# Fitting a minibinder to a plant cytochrome P450

A tryptophan is the most distinctive residue of this site on a cytochrome P450 from flowering plants (Mesangiospermae). It sits on a strand, at a surface that also takes in helices bearing leucine, alanine and phenylalanine. The binder is a 67-residue miniprotein. All structures and effects on binding described here come from computation, not from the bench.

Target sequence, possibly a single domain of the protein: MQDMFAAGTETTFIALEWAMSELIKNPAAMRRLQHEVRGGTTAAVAPHAGITSADALGTSATRYLKAVVKETLRLHPPVPLLLPRECMGDTDVLGCHVVKGTRVFVNAWAIHRDPATWHAPDDFLPERFLESEVDFRGGHFQFIPFGAGRRICPGMQFGLDTVELALANLVRMFDWDLPDGEALDMSDAPGLTTPRRVALRLVVRPFQCVGPLNLVD

Starting binder: MAMIIKAKEPLSKSDERKFKRFFEYVFKGNVTVRFNKKNNYIFIFPTDDDDDDDIDDIIDEFEEEDE

The two are predicted to dock like this:
Amino acid sequence: MQDMFAAGTETTFIALEWAMSELIKNPAAMRRLQHEVRGGTTAAVAPHAGITSADALGTSATRYLKAVVKETLRLHPPVPLLLPRECMGDTDVLGCHVVKGTRVFVNAWAIHRDPATWHAPDDFLPERFLESEVDFRGGHFQFIPFGAGRRICPGMQFGLDTVELALANLVRMFDWDLPDGEALDMSDAPGLTTPRRVALRLVVRPFQCVGPLNLVD
Amino acid sequence: MAMIIKAKEPLSKSDERKFKRFFEYVFKGNVTVRFNKKNNYIFIFPTDDDDDDDIDDIIDEFEEEDE
């Protein structure tokens, strides 16, 4: 598990699962994301033009997408206690003396839900990241899905780009619903990583492209 | 962990290929996408070389629940 982001697939899939779950649970957020990645009335102009479509969408067409991913990682950090650390020497942590060799866990799950820091901490509100400079690069200790400080590894950033690309294309190309009569179970499974306890069950339809207005770049 | 997706109407072969190719590209081939034509389910699993037996068990249990 120390190489989980280099191994990549599990934590990236967990993040994608939770992002889709929250979007299904929050239809207004789903509609806003769909509108952004489909270019409003121009969504059909260049569908699937190259598999690197997040880059093709441009910065203004990914602003809400990035906010959705941040909010997903705030509520559902894939490794909620991060990676344990061992104290290399005696030190003080939060006013407590910690001896050399002690394993220390940082509870990112709790930090991300602290009401002293986060308004409506249990709500899925990607908008909170539209007006904020907070990001996952380790400079904001209230938001640490991958830890704090300068320890963002290159593989971690690549995995985040993968989640953004996956999510953008899923909501661009398809419409999503819950199966009739099903409630969405948002519980997680216990473990070092926290996937959904119950497999995510969705209904899909291909998005029918309407003729775009002839907009040019 | 898995995504289990019901296609409300059968996907075209073109849409199936897009769906499968997309997931394989995004996850660098470390994902399995299986289409069940009998009930229009799509199963998406993060996989490596050691996971195939578990995937079949999960699909079998899900199909039993759906009946």

At the start, the binder's first strand pairs with the target strand running from Leu200 to Val204. Its first helix lies across the target's Trp176, Phe174 and neighboring helices. Each step makes one or two replacements in the binder and is compared with the incumbent, the best design so far.

## 1. F22I

F22I ranks far better than the start and becomes the incumbent. In the binder's first helix, Phe22 rests against the target's Ala166, Asn169 and Leu170, and isoleucine keeps those partners. Elsewhere, binder Lys18, Phe27 and Val31 newly reach target Met173, Thr162 and Phe13, respectively, and binder Lys8 no longer sits near the like-charged target Arg205. The smaller, branched side chain probably lets the helices settle together more closely.

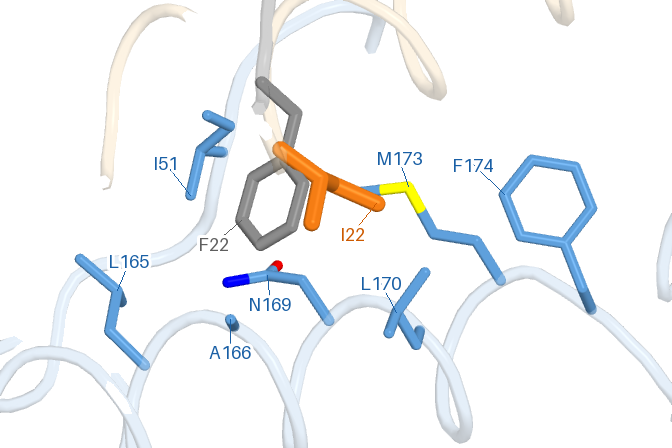
F22I, with the old side chain in gray, the new one in orange and target residues, including Ala166, Asn169 and Leu170, in blue. The close-ups each come from a single predicted structure, whose polar contacts are dashed; a bond that most other predictions lack is treated as absent in the text.

## 2. K6F and F19Q

With K6F and F19Q, the design ranks far worse. Binder Lys6 makes backbone hydrogen bonds to target Leu202 and Val204, while helix residue Phe19 covers target Phe174 and Trp176. The variant cannot be placed reliably, so there are no new contacts to read. Polar glutamine may suit that aromatic patch poorly, but the replacements cannot be judged separately.

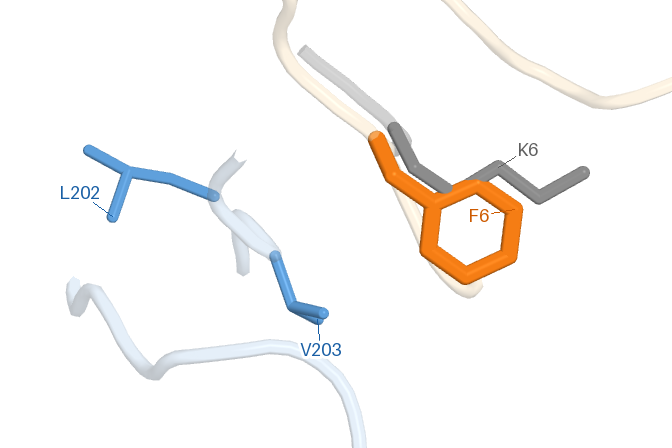
K6F beside target Leu202 and Val203.

## 3. D15M and E65Y

The pair D15M and E65Y leaves the ranking about where it was. In the first helix, Met15 keeps the aspartate's contact with target Pro206 and adds Phe174. Near the binder's tail, Tyr65 gives up the glutamate's salt bridge to target Arg201 and finds no lasting partner. The changes may offset each other, or both may matter little.

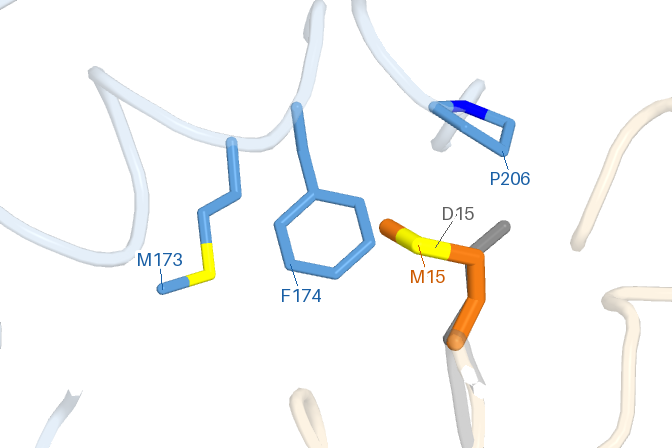
D15M with target Met173, Phe174 and Pro206.

## 4. M3L and A7P

M3L with A7P has no clear predicted effect. Both lie in the binder's first strand. Leu3 retains target Phe13 and Leu200 but loses the methionine's contact with Glu17, while Pro7 meets target Val204 more fully than alanine does. Binder Ala2 loses its backbone bond to target Leu200, which suggests that this tip of the strand pairing has some slack.

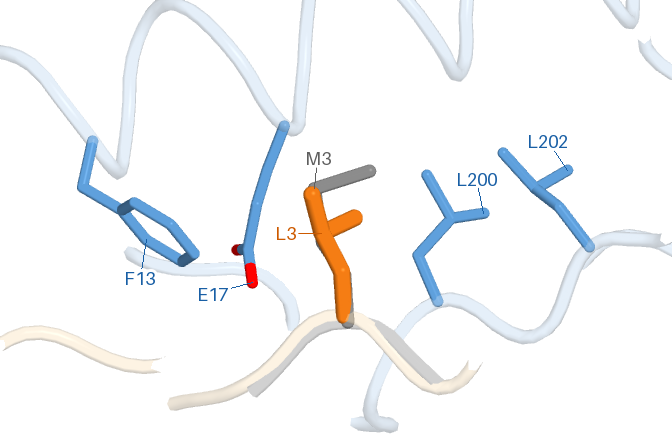
M3L among target Phe13, Glu17, Leu200 and Leu202.

## 5. A7G and L11Y

The modelled interaction is essentially unchanged by A7G and L11Y. Like alanine, binder Gly7 only grazes target Val204. In the following loop, Leu11 leans on target Pro206, whereas tyrosine makes no consistent contact. Binder Lys18 gains target Phe174, and binder Met3 loses target Glu17. The leucine contact appears dispensable here.

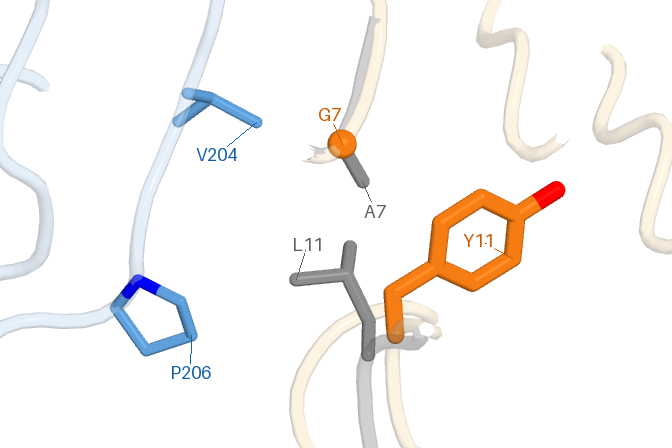
L11Y and A7G near target Val204 and Pro206.

## 6. F23W

F23W ranks level with the incumbent. The helix residue Phe23 touches target Leu16 and Leu170, and tryptophan extends to Phe13 as well. This hydrophobic spot seems to have room for a larger ring without rewarding it.

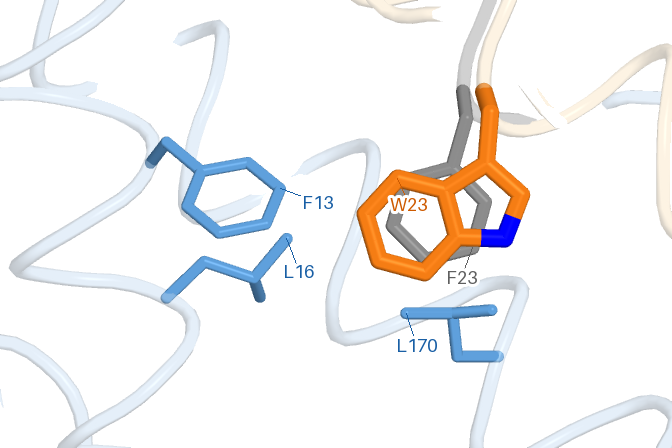
F23W against target Phe13, Leu16 and Leu170.

## 7. K18R

K18R is expected neither to help nor to hurt. At this helix position, lysine and arginine both lie against target Met173. Each offers a long carbon chain with a positive tip, which may explain why they are interchangeable.

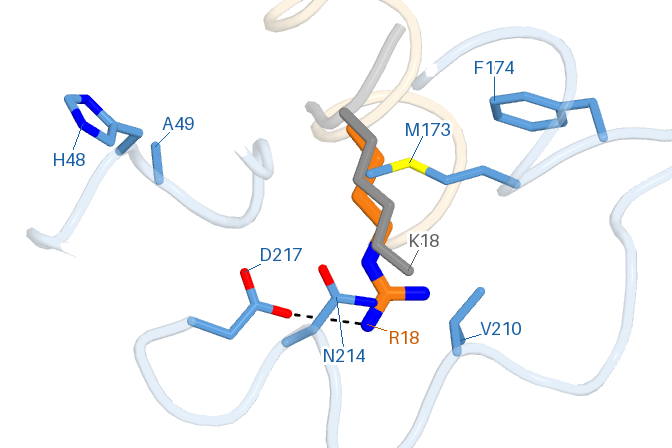
K18R with nearby target residues, including Met173 and Phe174.

## 8. F62I and E65K

Combining F62I and E65K makes little difference to the ranking. Phe62, in the binder's second helix, rests on target Arg201, which isoleucine scarcely reaches. Lys65 reverses a charge and loses the salt bridge to that arginine, while binder Arg21 picks up target Ala49. With the bridge now removed twice at no evident cost, it looks unimportant.

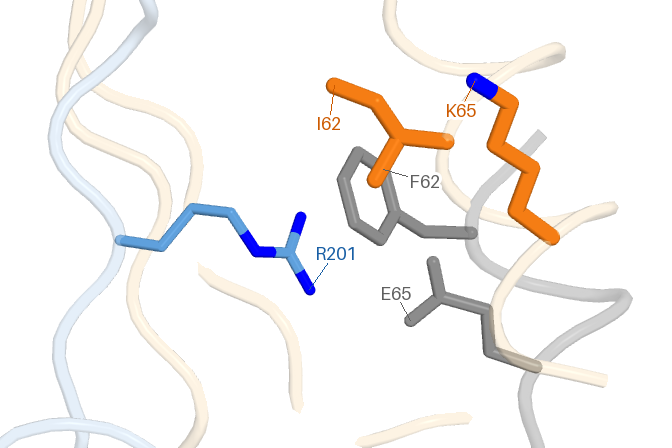
F62I and E65K around target Arg201.

## 9. F19A and K28R

For F19A with K28R, the predicted effect is strongly negative. Binder Ala19 still touches target Phe174 but loses Trp176. In the loop after the helix, Arg28 only brushes target Phe158, which the lysine lies against. Stripping a large hydrophobic side chain from the aromatic patch is the likelier cause, consistent with step 2, though neither step isolates position 19.

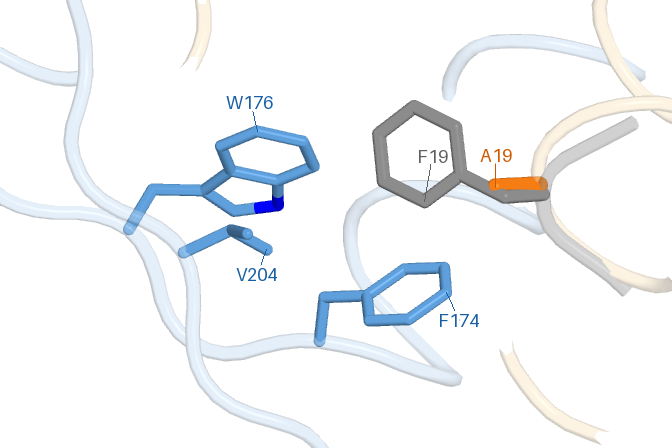
F19A facing target Phe174, Trp176 and Val204.

## 10. N30Q

N30Q ranks much the same as the incumbent. The binder's loop residue Asn30 touches target Thr9, and the longer glutamine adds a hydrogen bond to it. Such a bond may gain little because both partners could otherwise bond to water.

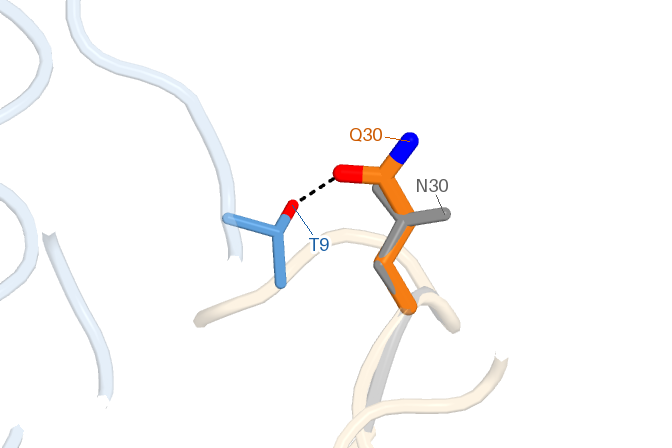
N30Q next to target Thr9.

## 11. I4P and D15N

The modelled interaction gets much weaker with I4P and D15N. Binder Ile4 makes backbone hydrogen bonds with target Leu200 and Leu202. Proline, which has no amide hydrogen to donate, keeps only the link to Leu202. Binder Ala2 also loses its bond to Leu200, and binder Val31 and Pro46 part from target Phe13. Asn15 preserves the contact with target Pro206, so disrupted strand pairing is the more plausible explanation.

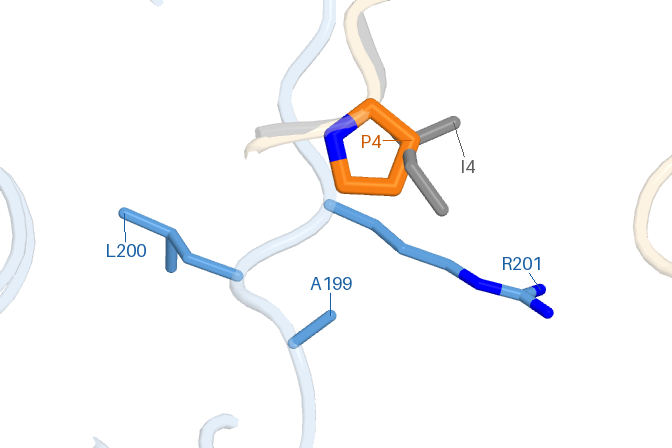
I4P alongside target Ala199, Leu200 and Arg201.

## 12. I22Y

I22Y is expected to hurt considerably. Tyrosine loses the isoleucine's contacts with target Ala166 and Leu170. It keeps Asn169, touches Met173 and hydrogen-bonds to the backbone of Gly50, while binder Tyr25 bonds to the backbone of target Thr52. The new polar links apparently cannot replace a snug hydrophobic fit. Both aromatic residues tried here trail isoleucine, suggesting that space is limited.

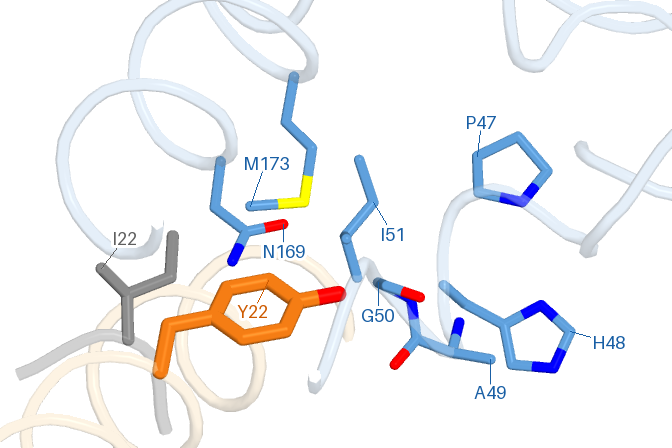
I22Y near target Gly50, Ile51, Asn169 and Met173.

## 13. I5F and F27M

Together, I5F and F27M produce no real shift in rank. On the binder's strand, Phe5 stays on target Trp176 and trades Val204 for Leu202. At the end of the helix, Met27 keeps target Thr12, Leu16 and Thr162 but loses Phe13. Binder Lys18 and Phe19 gain target Phe174 and Leu170, respectively. These hydrophobic exchanges seem to be absorbed by small adjustments.

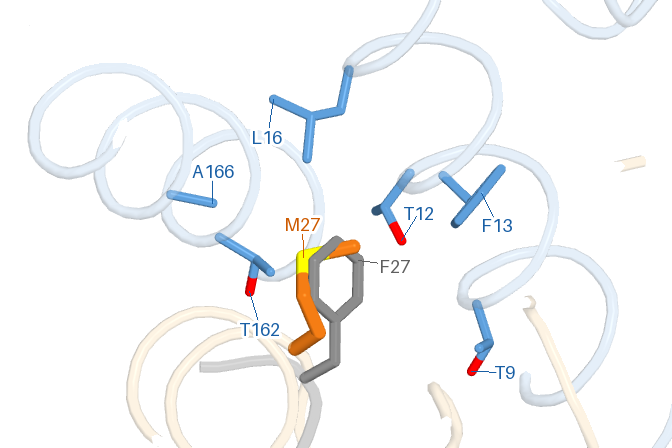
F27M with target Thr12, Phe13, Leu16 and Thr162.

## 14. I4V and F27T

The predicted effect of I4V with F27T is roughly neutral. Binder Val4 loses target Ala199 but, unlike proline, preserves the backbone bonds to Leu200 and Leu202. Of the phenylalanine's target partners, Thr27 keeps only Phe13. Other contacts shift both ways: binder Tyr25 gains target Thr162, for example, while binder Val26 loses target Leu165. The contacts do not clearly explain why shrinking position 27 costs so little.

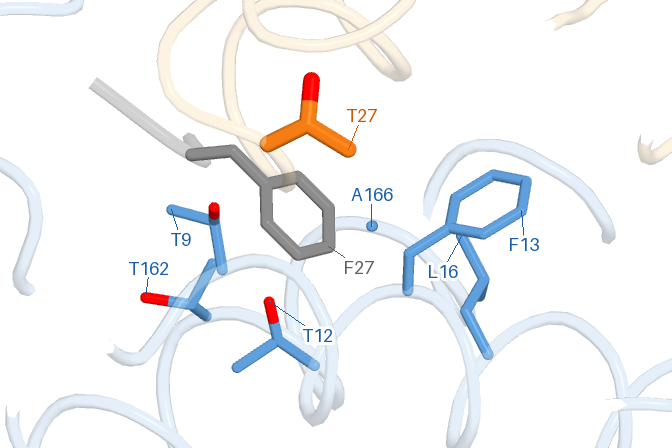
F27T with target Thr12, Phe13, Leu16 and Thr162.

## 15. K6W and F19L

K6W with F19L ranks better, and both replacements enter the incumbent. Binder Trp6 keeps the backbone bonds to target Leu202 and Val204 and adds a side-chain contact with Val203. Leu19 covers target Phe174 and Trp176 as phenylalanine does, and binder Ala2 gains a hydrogen bond from its backbone to target Glu17. Either replacement could account for the gain. The result shows that position 19 need not be aromatic, and makes the ring at position 6 a less likely culprit in step 2.

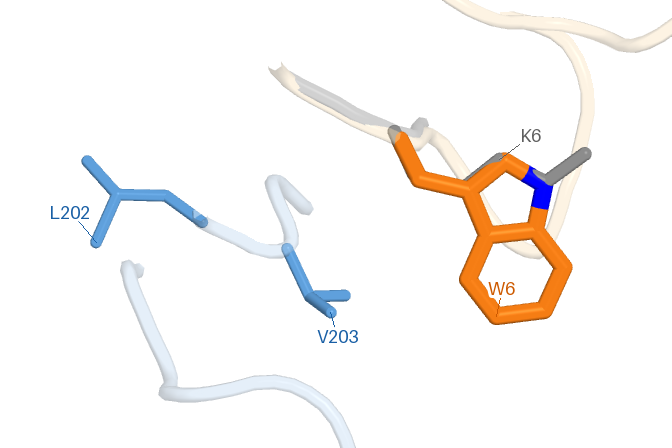
K6W beside target Leu202 and Val203.

## 16. A7V and D15E

A7V and D15E give a design that ranks worse than the new incumbent. Binder Val7, like alanine, makes only glancing contact with target Val204, and binder Glu15 touches target Pro206 as aspartate does. The contacts offer no explanation for the decline.

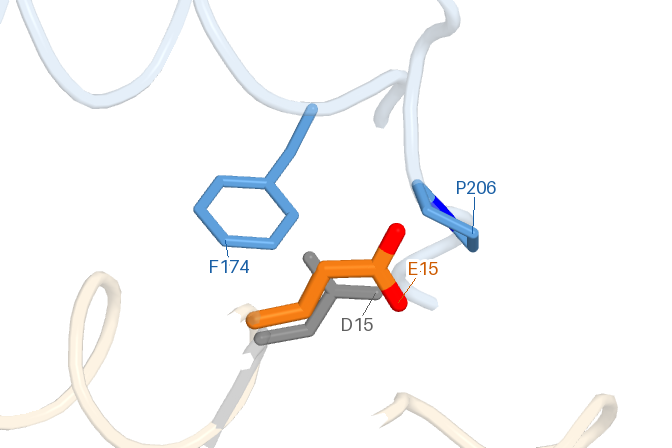
D15E near target Phe174 and Pro206.

## 17. R21S

With R21S, the modelled interaction holds about steady. Arginine and serine at this helix position both touch Ile51 in a target loop. The arginine's length and charge therefore seem to contribute little.

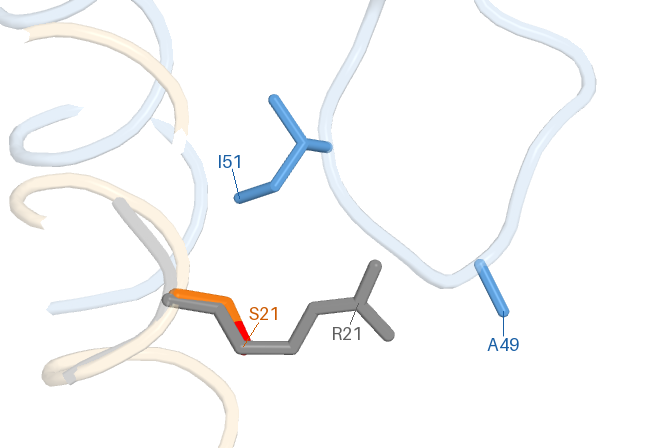
R21S beside target Ala49 and Ile51.

## 18. A2I and N30Q

A2I with N30Q ranks on a par with the incumbent. Binder Ile2 loses the alanine's hydrogen bonds to target Glu17 and Leu200, and only skims these residues, Phe13 and Ala199. Gln30 touches target Phe5 as well as Thr9, and binder Tyr41 gains a hydrogen bond to target Arg201. As in step 4, the tip of the strand appears forgiving.

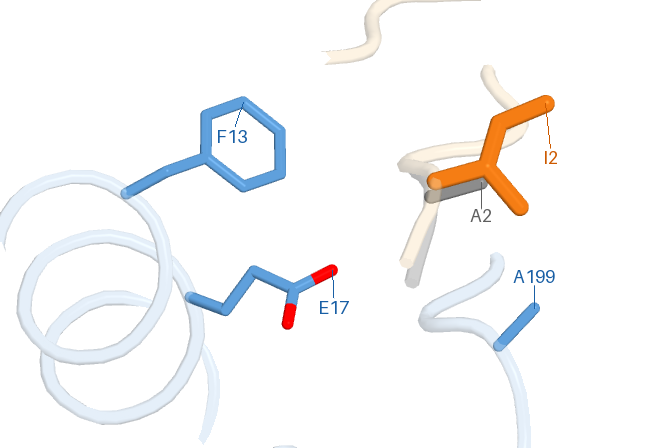
A2I near target Phe13, Glu17 and Ala199.

## The final design

The best design overall comes from step 15 and carries K6W, F19L and F22I. It ranks far better than the start, and its interface is predicted with confidence.

Final binder: MAMIIWAKEPLSKSDERKLKRIFEYVFKGNVTVRFNKKNNYIFIFPTDDDDDDDIDDIIDEFEEEDE

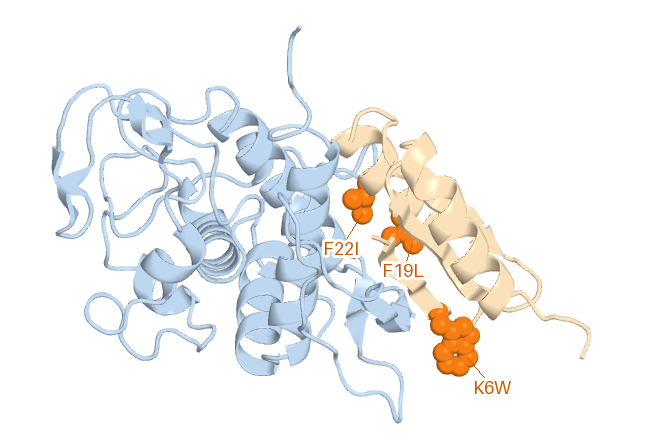
The final complex, with the target in pale blue, the binder in pale orange and side chains that differ from the start as orange spheres.

## What this target wants from a binder

The predictions favor a paired strand beside a well-fitted hydrophobic helix. Binder positions 4 and 6 should keep their backbone bonds to target Leu200, Leu202 and Val204. Isoleucine or valine serves at position 4, where proline is best avoided. Tryptophan at position 6 adds contact with target Val203, though its benefit is seen only together with Leu19.

On the helix, the clearest preference is for isoleucine over phenylalanine or tyrosine at position 22, against target Ala166, Asn169 and Leu170. Position 19 appears to need a sizeable hydrophobic side chain, leucine or phenylalanine, over target Phe174 and Trp176. Designs with alanine or glutamine there rank far worse, although each carries a second replacement.

Binder positions 5, 23 and 27 extend the hydrophobic surface and tolerate the alternatives tried. The combination of Val7 and Glu15 is disfavored, and peripheral salt bridges and extra hydrogen bonds bring little predicted return.